Interviewer: The target is L-fucose mutarotase from Bacteroidota, and the binder is an antibody Fv.

Target sequence: MQRFVLTLDLVDDPGLIERYLEAHRNIWPEIPAGIREVGITGMDIYRDGNRLVMIMQMPDSIDCDAAMERLATLPRQAEWEEFVGQFQQCDPGSTSAGKWRQMNRIFELPSPHNTSNNNNNDDHGK

Starting design: VH: QVQLVQSGAEVKKPGASVKVSCKAFGYTFTDYRIHWVRQAPGQGLEWVGWIYPRYGKTNYAQKFQGRVTMTRDTSISTAYMELSRLRSDDTAVYYCARSGSNPGSLDIWGQGTMVTVSS VL: DIQMTQSPSSVSASVGDRVTIACRASESLMGRLNWYQQRPGKAPQLLIYAKSKLQSGVPSRFSGSGSGTDFTLTINSLQPEDFATYYCQQSTNHEFTFGGGTKLEIK

Folding the sequences together gives this model.
């Protein structure tokens, strides 16, 4: 399972922020349908002030950039990106693939299932 | 047509500051980020940061935090990069470049500004 | 930040050869990888964006490929004007990074 953590800033205007939130509470049905069609299995968007954070998940078998390119061609996706662009700090004509920036992961908790516990020959290596 | 034109070469002493300008022509300045990228003599490319002229928002590489300030004047379609507390290893050609239609690809580059830091 | 490792650091080749240049990232780039050509004494020029898309005006002998963390620039039928240094660059997060460069020398 691949996981991507992405960020995007909204225009820092309370009225525009509220309209963005409303658009997601009543999201166009084509938008989640297209997202599922290309193999995205999880997508959550969080907000702190004008900063958004998206957590996106898909199977390891899916090529993320191919999925995002295909998504941009599905029904109403381009229309949606233009519509939400008025609320976002993005270049005109940007696609979803160009708007959202991946956050740096600074720590990953090591798996309790460390490979060394199965066939530890030892000892080097840490 | 579409082009970025930078200010001329600078010679500075260690500890001084330098401010390089980048004037945009042939497109709507506020629509695209301006990035700054430097190249020390004989070395590779190093990203310094970007400014989004519409909002004045900046993003700097961690190496330059606290020493670089990027600004713009939208009335004359000009971006600026100021680097303070200069060291000899800041000697480089400094380029400005515009993001392309996909943010982060740098499709138009200025001619570069040589900044030499020597005592 | 995402570290970019470019190999080889230099290569000598003849006109007409096929050359490949590798770029590896420390994290997945989501296909947000760009390639630049820099001729001596000149500013860099964009060749390839979004891993495989050819910038306008770039000859079709240039191509890009890859996914995840591993990317390749290929030059088919090398020409004398291709003598330059080539850089990969990631744009997936807020702190963009370049590879160390590959200097292509024509024998």
């Amino acid at each position: 399972m691949q996981r991507f953590v992405l960020t995007l800033d909204l225009v820092d205007d309370p009225g525009l922020i509220e309209r963005y939130l409303e658009a997601h509470r009543n999201i166009w049905p084509e938008i989640p349908a297209g997202i599922r069609e290309v193999g995205i299995t999880g997508m959550d968007i969080y907000r702190d002030g004008n900063r958004l954070v998206m957590i996106m998940q898909m199977p390891d078998s899916i090529d993320c950039d191919a999925a995002m390119e295909r998504l941009a061609t599905l029904p109403r996706q381009a229309e949606w990106e233009e519509f939400v662009g008025q609320f976002q700090q993005c270049d005109p004509g940007s696609t979803s693939a160009g708007k959202w920036r991946q956050m740096n992961r600074i720590f990953e908790l090591p798996s309790p299932h460390n490979t060394s516990n199965n066939n530890n020959n030892d000892d080097h290596g840490k | 047509q579409v082009q970025l034109v930078q200010s001329g070469a600078e010679v500075k002493k260690p500890g001084a500051s330098v401010k390089v300008s980048c004037k945009a022509f042939g497109y709507t300045f506020t629509d695209y980020r301006i990035h700054w990228v430097r190249q020390a003599p004989g070395q590779g490319l190093e990203w310094v940061g970007w400014i989004y002229p519409r909002y004045g928002k900046t993003n700097y590489a961690q190496k330059f935090q606290g020493r670089v300030t990027m600004t713009r004047d939208t009335s004359i379609s000009t971006a600026y990069m100021e680097l303070s507390r200069l060291r000899s290893d800041d000697t480089a050609v400094y380029y400005c470049a515009r993001s392309g239609s996909n943010p982060g690809s740098l499709d138009i580059w200025g001619q570069g500004t040589m900044v030499t830091v020597s005592s | 930040d995402i570290q970019m490792t470019q190999s080889p650091s230099s290569v000598s080749a003849s006109v007409g050869d096929r050359v490949t240049i590798a770029c590896r990232a420390s994290e997945s780039l989501m296909g947000r990888l760009n390639w630049y050509q820099q001729r001596p004494g000149k500013a860099p020029q964009l060749l390839i964006y979004a891993k495989s898309k050819l910038q306008s005006g770039v000859p079709s002998r240039f191509s890009g490929s890859g996914s995840g963390t591993d990317f390749t620039l290929t030059i088919n039928s090398l020409q004398p004007e291709d003598f330059a240094t080539y850089y990969c660059q990631q744009s997936t997060n807020h702190e963009f990074t370049f590879g160390g460069g590959t200097k292509l020398e024509i024998k």

Where is the site?

Designer: It spans target strands carrying F4, L6 and D9, helical residues including C64, D65 and E69, and a stretch of mostly loop from Q88 to N104. All structures and binding outcomes here are computed, not measured. Binder residues are marked VH or VL, the rest are the target's, and numbering runs sequentially along each chain.

Interviewer: VL R32 hydrogen-bonds to the backbone of target A97 and W100. With VL R32E, would the complex be more or less stable?

Designer: Less stable, by prediction, and no reliable pose emerges. Glutamate cannot donate hydrogen bonds to backbone carbonyls as arginine does, which may explain it. The starting design remains the baseline.

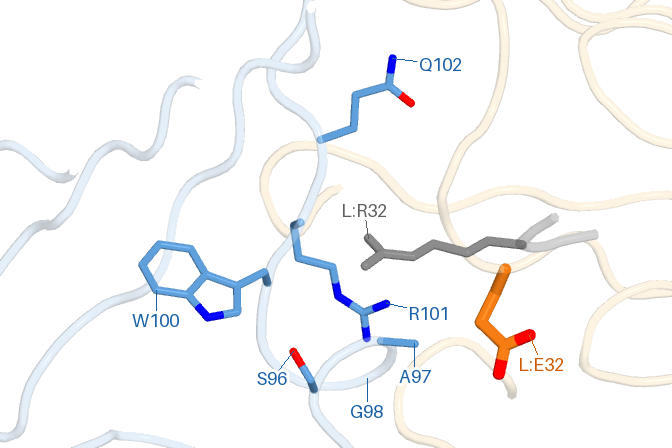
VL R32E near target A97 and W100, with the old side chain gray, the new one orange and target residues blue. Only one of the repeated predictions is pictured each time, with dashes for its possible hydrogen bonds; some don't hold up in repeat predictions, and the text doesn't count them.

Interviewer: VH Y32 grazes target D91, while VL N93 rests against Q102 and hydrogen-bonds to N104. How does binding shift, if at all, with VH Y32R + VL N93S?

Designer: It is predicted to shift downward, so neither is kept. The pose is too uncertain to interpret, and either mutation could be responsible.

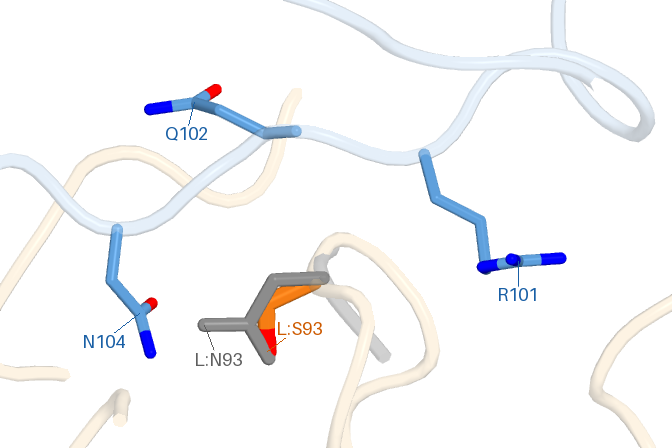
VL N93S beside target R101, Q102 and N104.

Interviewer: VL H94 lies against target T7 and R101. Does VL H94W make the binder stickier?

Designer: Yes, stickier in the prediction, and this becomes the baseline. Tryptophan meets the same residues, and its broader ring probably covers them better. VL M30 gains contact with Q102 and VL T92 adds a hydrogen bond to it, although VL F96 loses touch with R101.

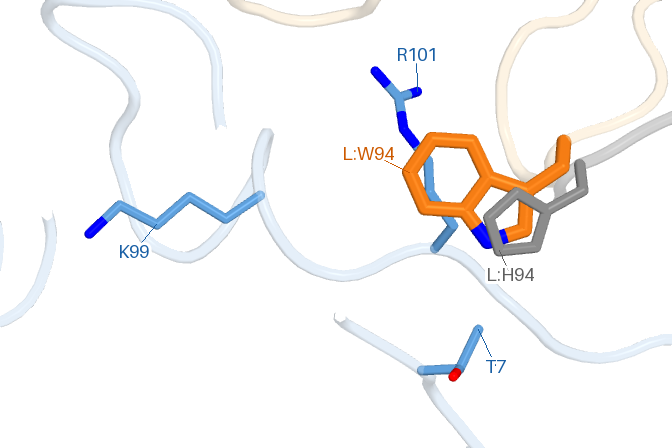
VL H94W with target T7, K99 and R101.

Interviewer: VH K57 forms a salt bridge with target D9, near the positive R51, and VL N93 hydrogen-bonds to N104. After VH K57R + VL N93H, how well does it bind?

Designer: Far less well than the baseline, the prediction says. Both replacements are bulkier and might crowd their polar partners, but without a dependable pose I cannot single out either.

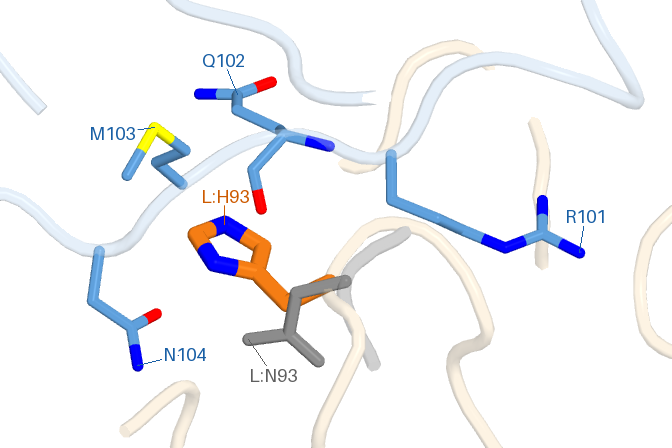
VL N93H alongside target R101 through N104.

Interviewer: VH N102 hydrogen-bonds to target T95 and sits against G98, while VL G31 just brushes D65. Does VH N102H + VL G31Y reduce affinity?

Designer: Yes, predicted affinity falls sharply, and the baseline stands. The binder cannot be placed with confidence. A lost hydrogen bond, new bulk where glycine sat, or both could be the cause.

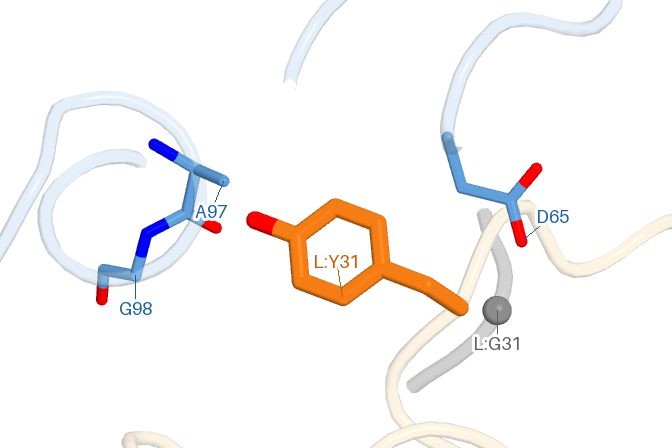
VL G31Y near target D65, A97 and G98, with the variant laid onto the earlier design's pose.

Interviewer: VL W94, in CDR-L3, contacts target T7 and R101. Would VL W94Y make the complex more or less stable?

Designer: Less stable, as modelled, so tryptophan stays. Tyrosine reaches both residues, and the VL G31 backbone gains a hydrogen bond to D65, but the Q102 contacts that arrived with tryptophan disappear. Since tryptophan outranks both histidine and tyrosine, its larger ring may seat the neighbouring loops better.

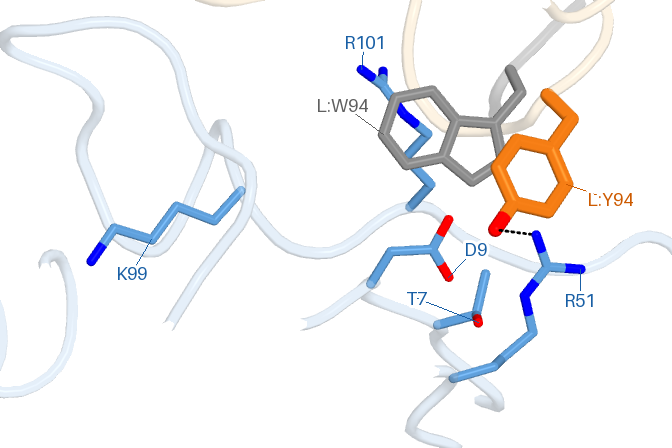
VL W94Y among target T7, D9, R51 and R101.

Interviewer: Take VL G31Y alone, at the glycine that skims target D65. How does binding shift?

Designer: Steeply downward in the prediction, with no trustworthy pose. This mutation is enough for a large loss, which leaves the effect of VH N102H unknown. CDR-L1 may lack room for a ring here, or need a backbone shape that glycine allows.

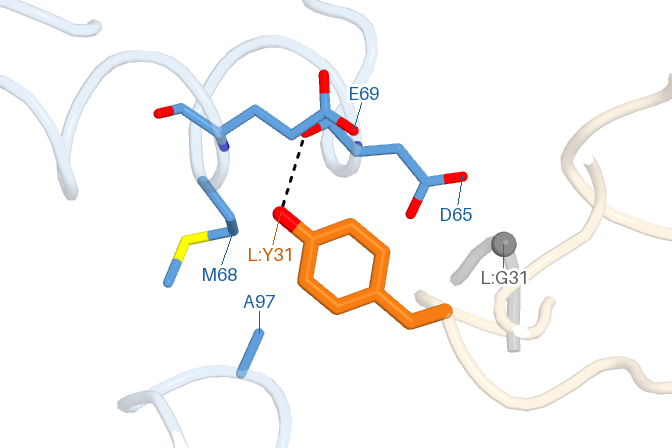
VL G31Y with target D65, M68, E69 and A97.

Interviewer: In CDR-H3, the backbone of VH P103 hydrogen-bonds to target R101. Does VH P103N make the binder stickier?

Designer: Yes, it is expected to be stickier, and the mutation joins VL H94W in the baseline. Asparagine bonds to the backbone of G98 instead, and VH Y52 picks up hydrogen bonds to the backbone and side chain of D91. Replacing proline supplies hydrogen-bond donors and may let the loop settle more comfortably.

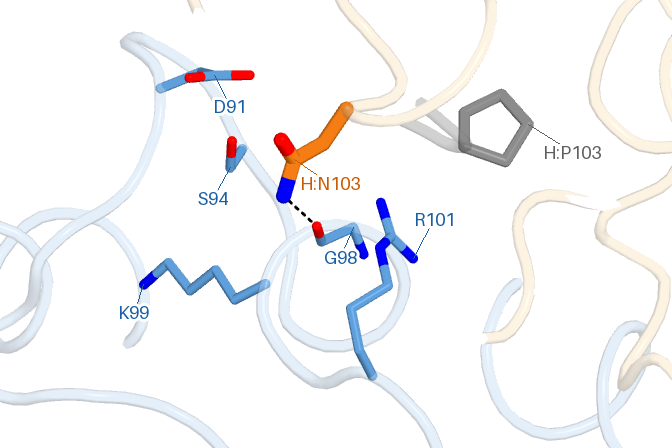
VH P103N near target D91, G98 and R101, with the preceding binder laid onto the variant's pose.

Interviewer: VH Y55 leans on target V11 and Q89. VL R32 bonds to the A97 and W100 backbone, close to the like charge of R101. After VH Y55N + VL R32Y, how well does it bind?

Designer: Much less well, by prediction, and the pose is unresolved. Any relief of charge repulsion is probably outweighed by giving up aromatic packing, arginine's hydrogen bonds, or both. Neither mutation carries forward.

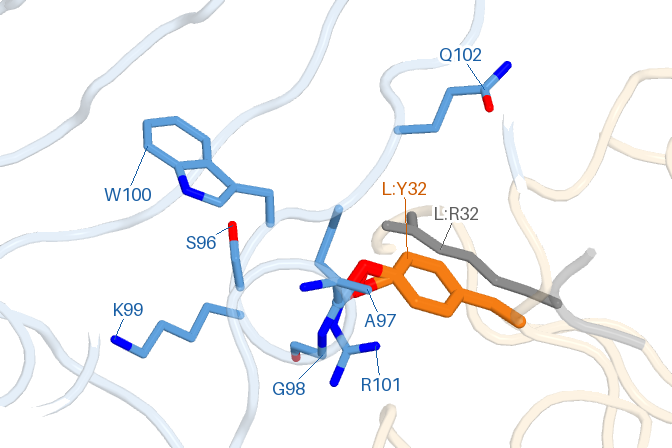
VL R32Y beside target A97, W100 and R101.

Interviewer: VH G100 makes only glancing contact with target D91. Does VH G100S reduce affinity?

Designer: Yes, computed affinity decreases, so glycine stays. Serine hardly reaches D91 either, while neighbouring VH S101 gains packing against it. These contacts don't explain the loss.

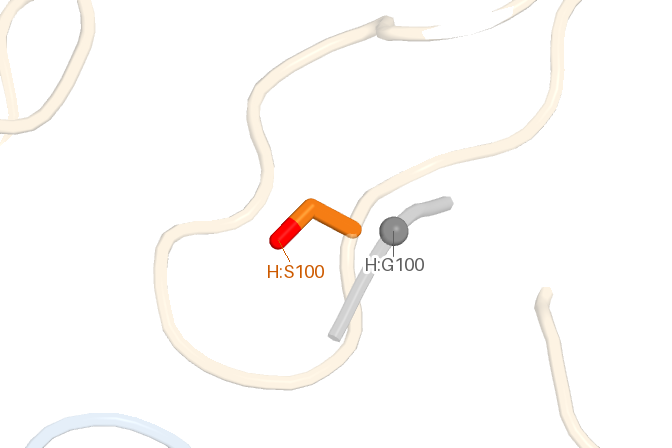
VH G100S, with no target residue close enough to be drawn.

Interviewer: In the current baseline, VH Y32 nestles against target D91 and P92. With VH Y32W, would the complex be more or less stable?

Designer: The prediction is less stable. Tryptophan loses P92 and only grazes D91, and VH Y52 loses its hydrogen bonds to D91. The larger ring probably fits poorly against this target loop.

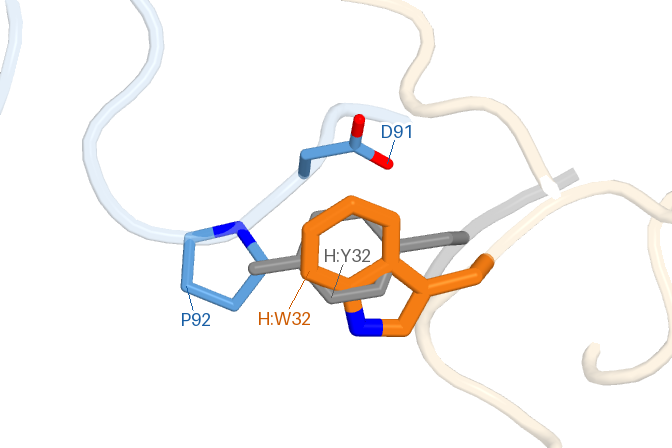
VH Y32W next to target D91 and P92.

Interviewer: So VH Y32 still meets target D91 and P92, while VL N93 touches Q102 and bonds to N104. How does binding shift with VH Y32H + VL N93S?

Designer: Predicted binding shifts upward, and both enter the baseline. Histidine only brushes D91, and serine lightly touches R101, Q102 and N104, so the contacts don't account for the gain. VL N93S also appeared in the losing variant with VH Y32R, but both partner and baseline differed, so neither mutation can take the credit alone.

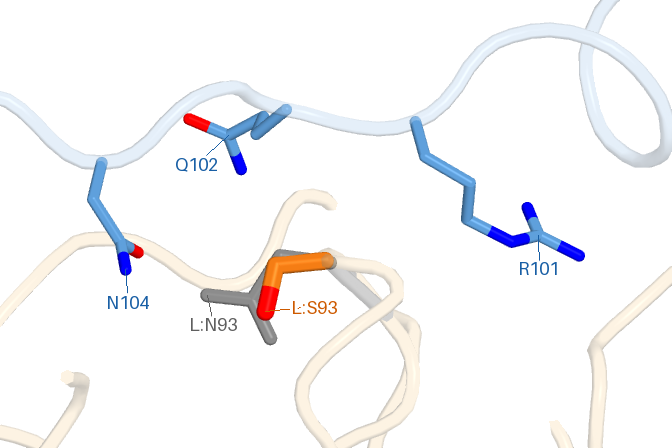
VL N93S with target R101, Q102 and N104.

Interviewer: VH Y52 lies against target Q89 and C90 and hydrogen-bonds to C90 and D91. VL T92 holds Q102 through packing, a backbone-to-backbone hydrogen bond and a further hydrogen bond. Does VH Y52M + VL T92I make the binder stickier?

Designer: No, far less sticky in the prediction. Both positions keep their packing, and the backbone pairing with Q102 survives, but their other hydrogen bonds vanish. Despite some new contacts elsewhere, VL S28 and VL M30 let go of Q102, and VL K51 loses a salt bridge to D63. The missing hydroxyls are a plausible cause, though I cannot separate their effects.

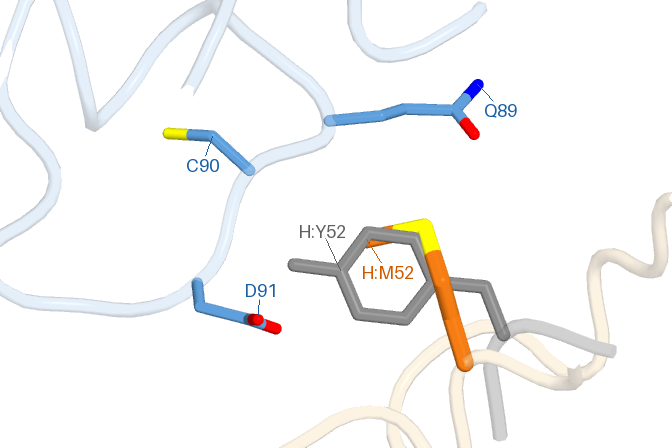
VH Y52M beside target Q89, C90 and D91.

Interviewer: VH D31 rests on target P92, and VH K57 pairs with D9 near R51. Does VH D31Y + VH K57R reduce affinity?

Designer: Yes, modelled affinity decreases. Tyrosine still meets P92, and arginine keeps the salt bridge and adds packing against D9, while remaining near R51. The contacts offer no clear cause. Both variants containing VH K57R lose ground, but neither isolates it.

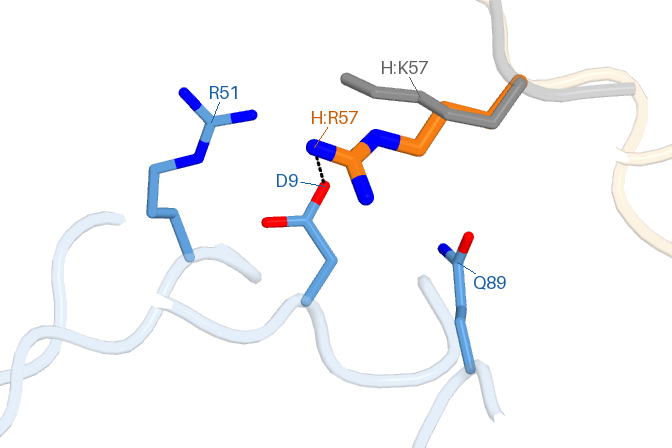
VH K57R with target D9, R51 and Q89.

Interviewer: Which design is best overall?

Designer: The one carrying VH Y32H + VH P103N + VL N93S + VL H94W. It is predicted to bind far better than the start, with a confidently modelled interface.

Its sequence: VH: QVQLVQSGAEVKKPGASVKVSCKAFGYTFTDHRIHWVRQAPGQGLEWVGWIYPRYGKTNYAQKFQGRVTMTRDTSISTAYMELSRLRSDDTAVYYCARSGSNNGSLDIWGQGTMVTVSS VL: DIQMTQSPSSVSASVGDRVTIACRASESLMGRLNWYQQRPGKAPQLLIYAKSKLQSGVPSRFSGSGSGTDFTLTINSLQPEDFATYYCQQSTSWEFTFGGGTKLEIK

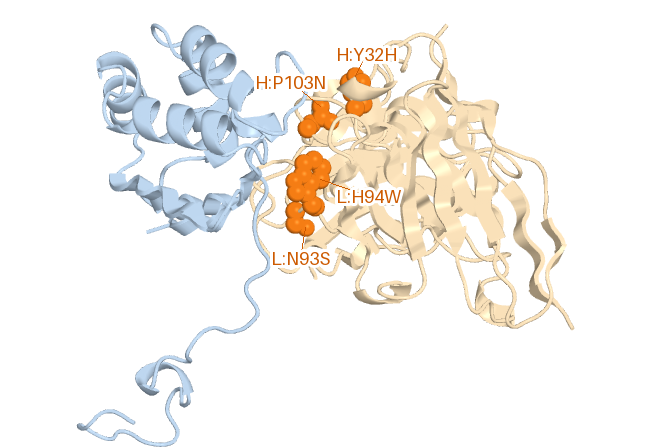
The whole final complex, with the target pale blue, the binder pale orange and side chains that differ from the start as orange spheres.

Interviewer: What does this target want from a binder?

Designer: The predictions favor hydrogen bonds along its Q88 to N104 stretch, many to backbone, supported by packing. Tyrosine at VH 52 engages C90 and D91, arginine at VL 32 reaches A97 and W100, and threonine at VL 92 holds Q102. Single mutations support tryptophan at VL 94 against R101, and asparagine over proline at VH 103. Histidine at VH 32 and serine at VL 93 are supported only as a pair.

Around these, the modelled interface puts hydrophobic VL M30 against F4, L6 and C64, and aromatic VH Y55 against Q89. Lysines meet the target's acids: VH K57 with D9, VL K51 with D63 and D65, and VL K53 with E69. No variant isolates their contributions.

The predictions favor keeping glycine at VL 31 and VH 100, and avoiding an acid at VL 32, a smaller ring at VL 94, tryptophan at VH 32, or the joint loss of the hydroxyls at VH 52 and VL 92.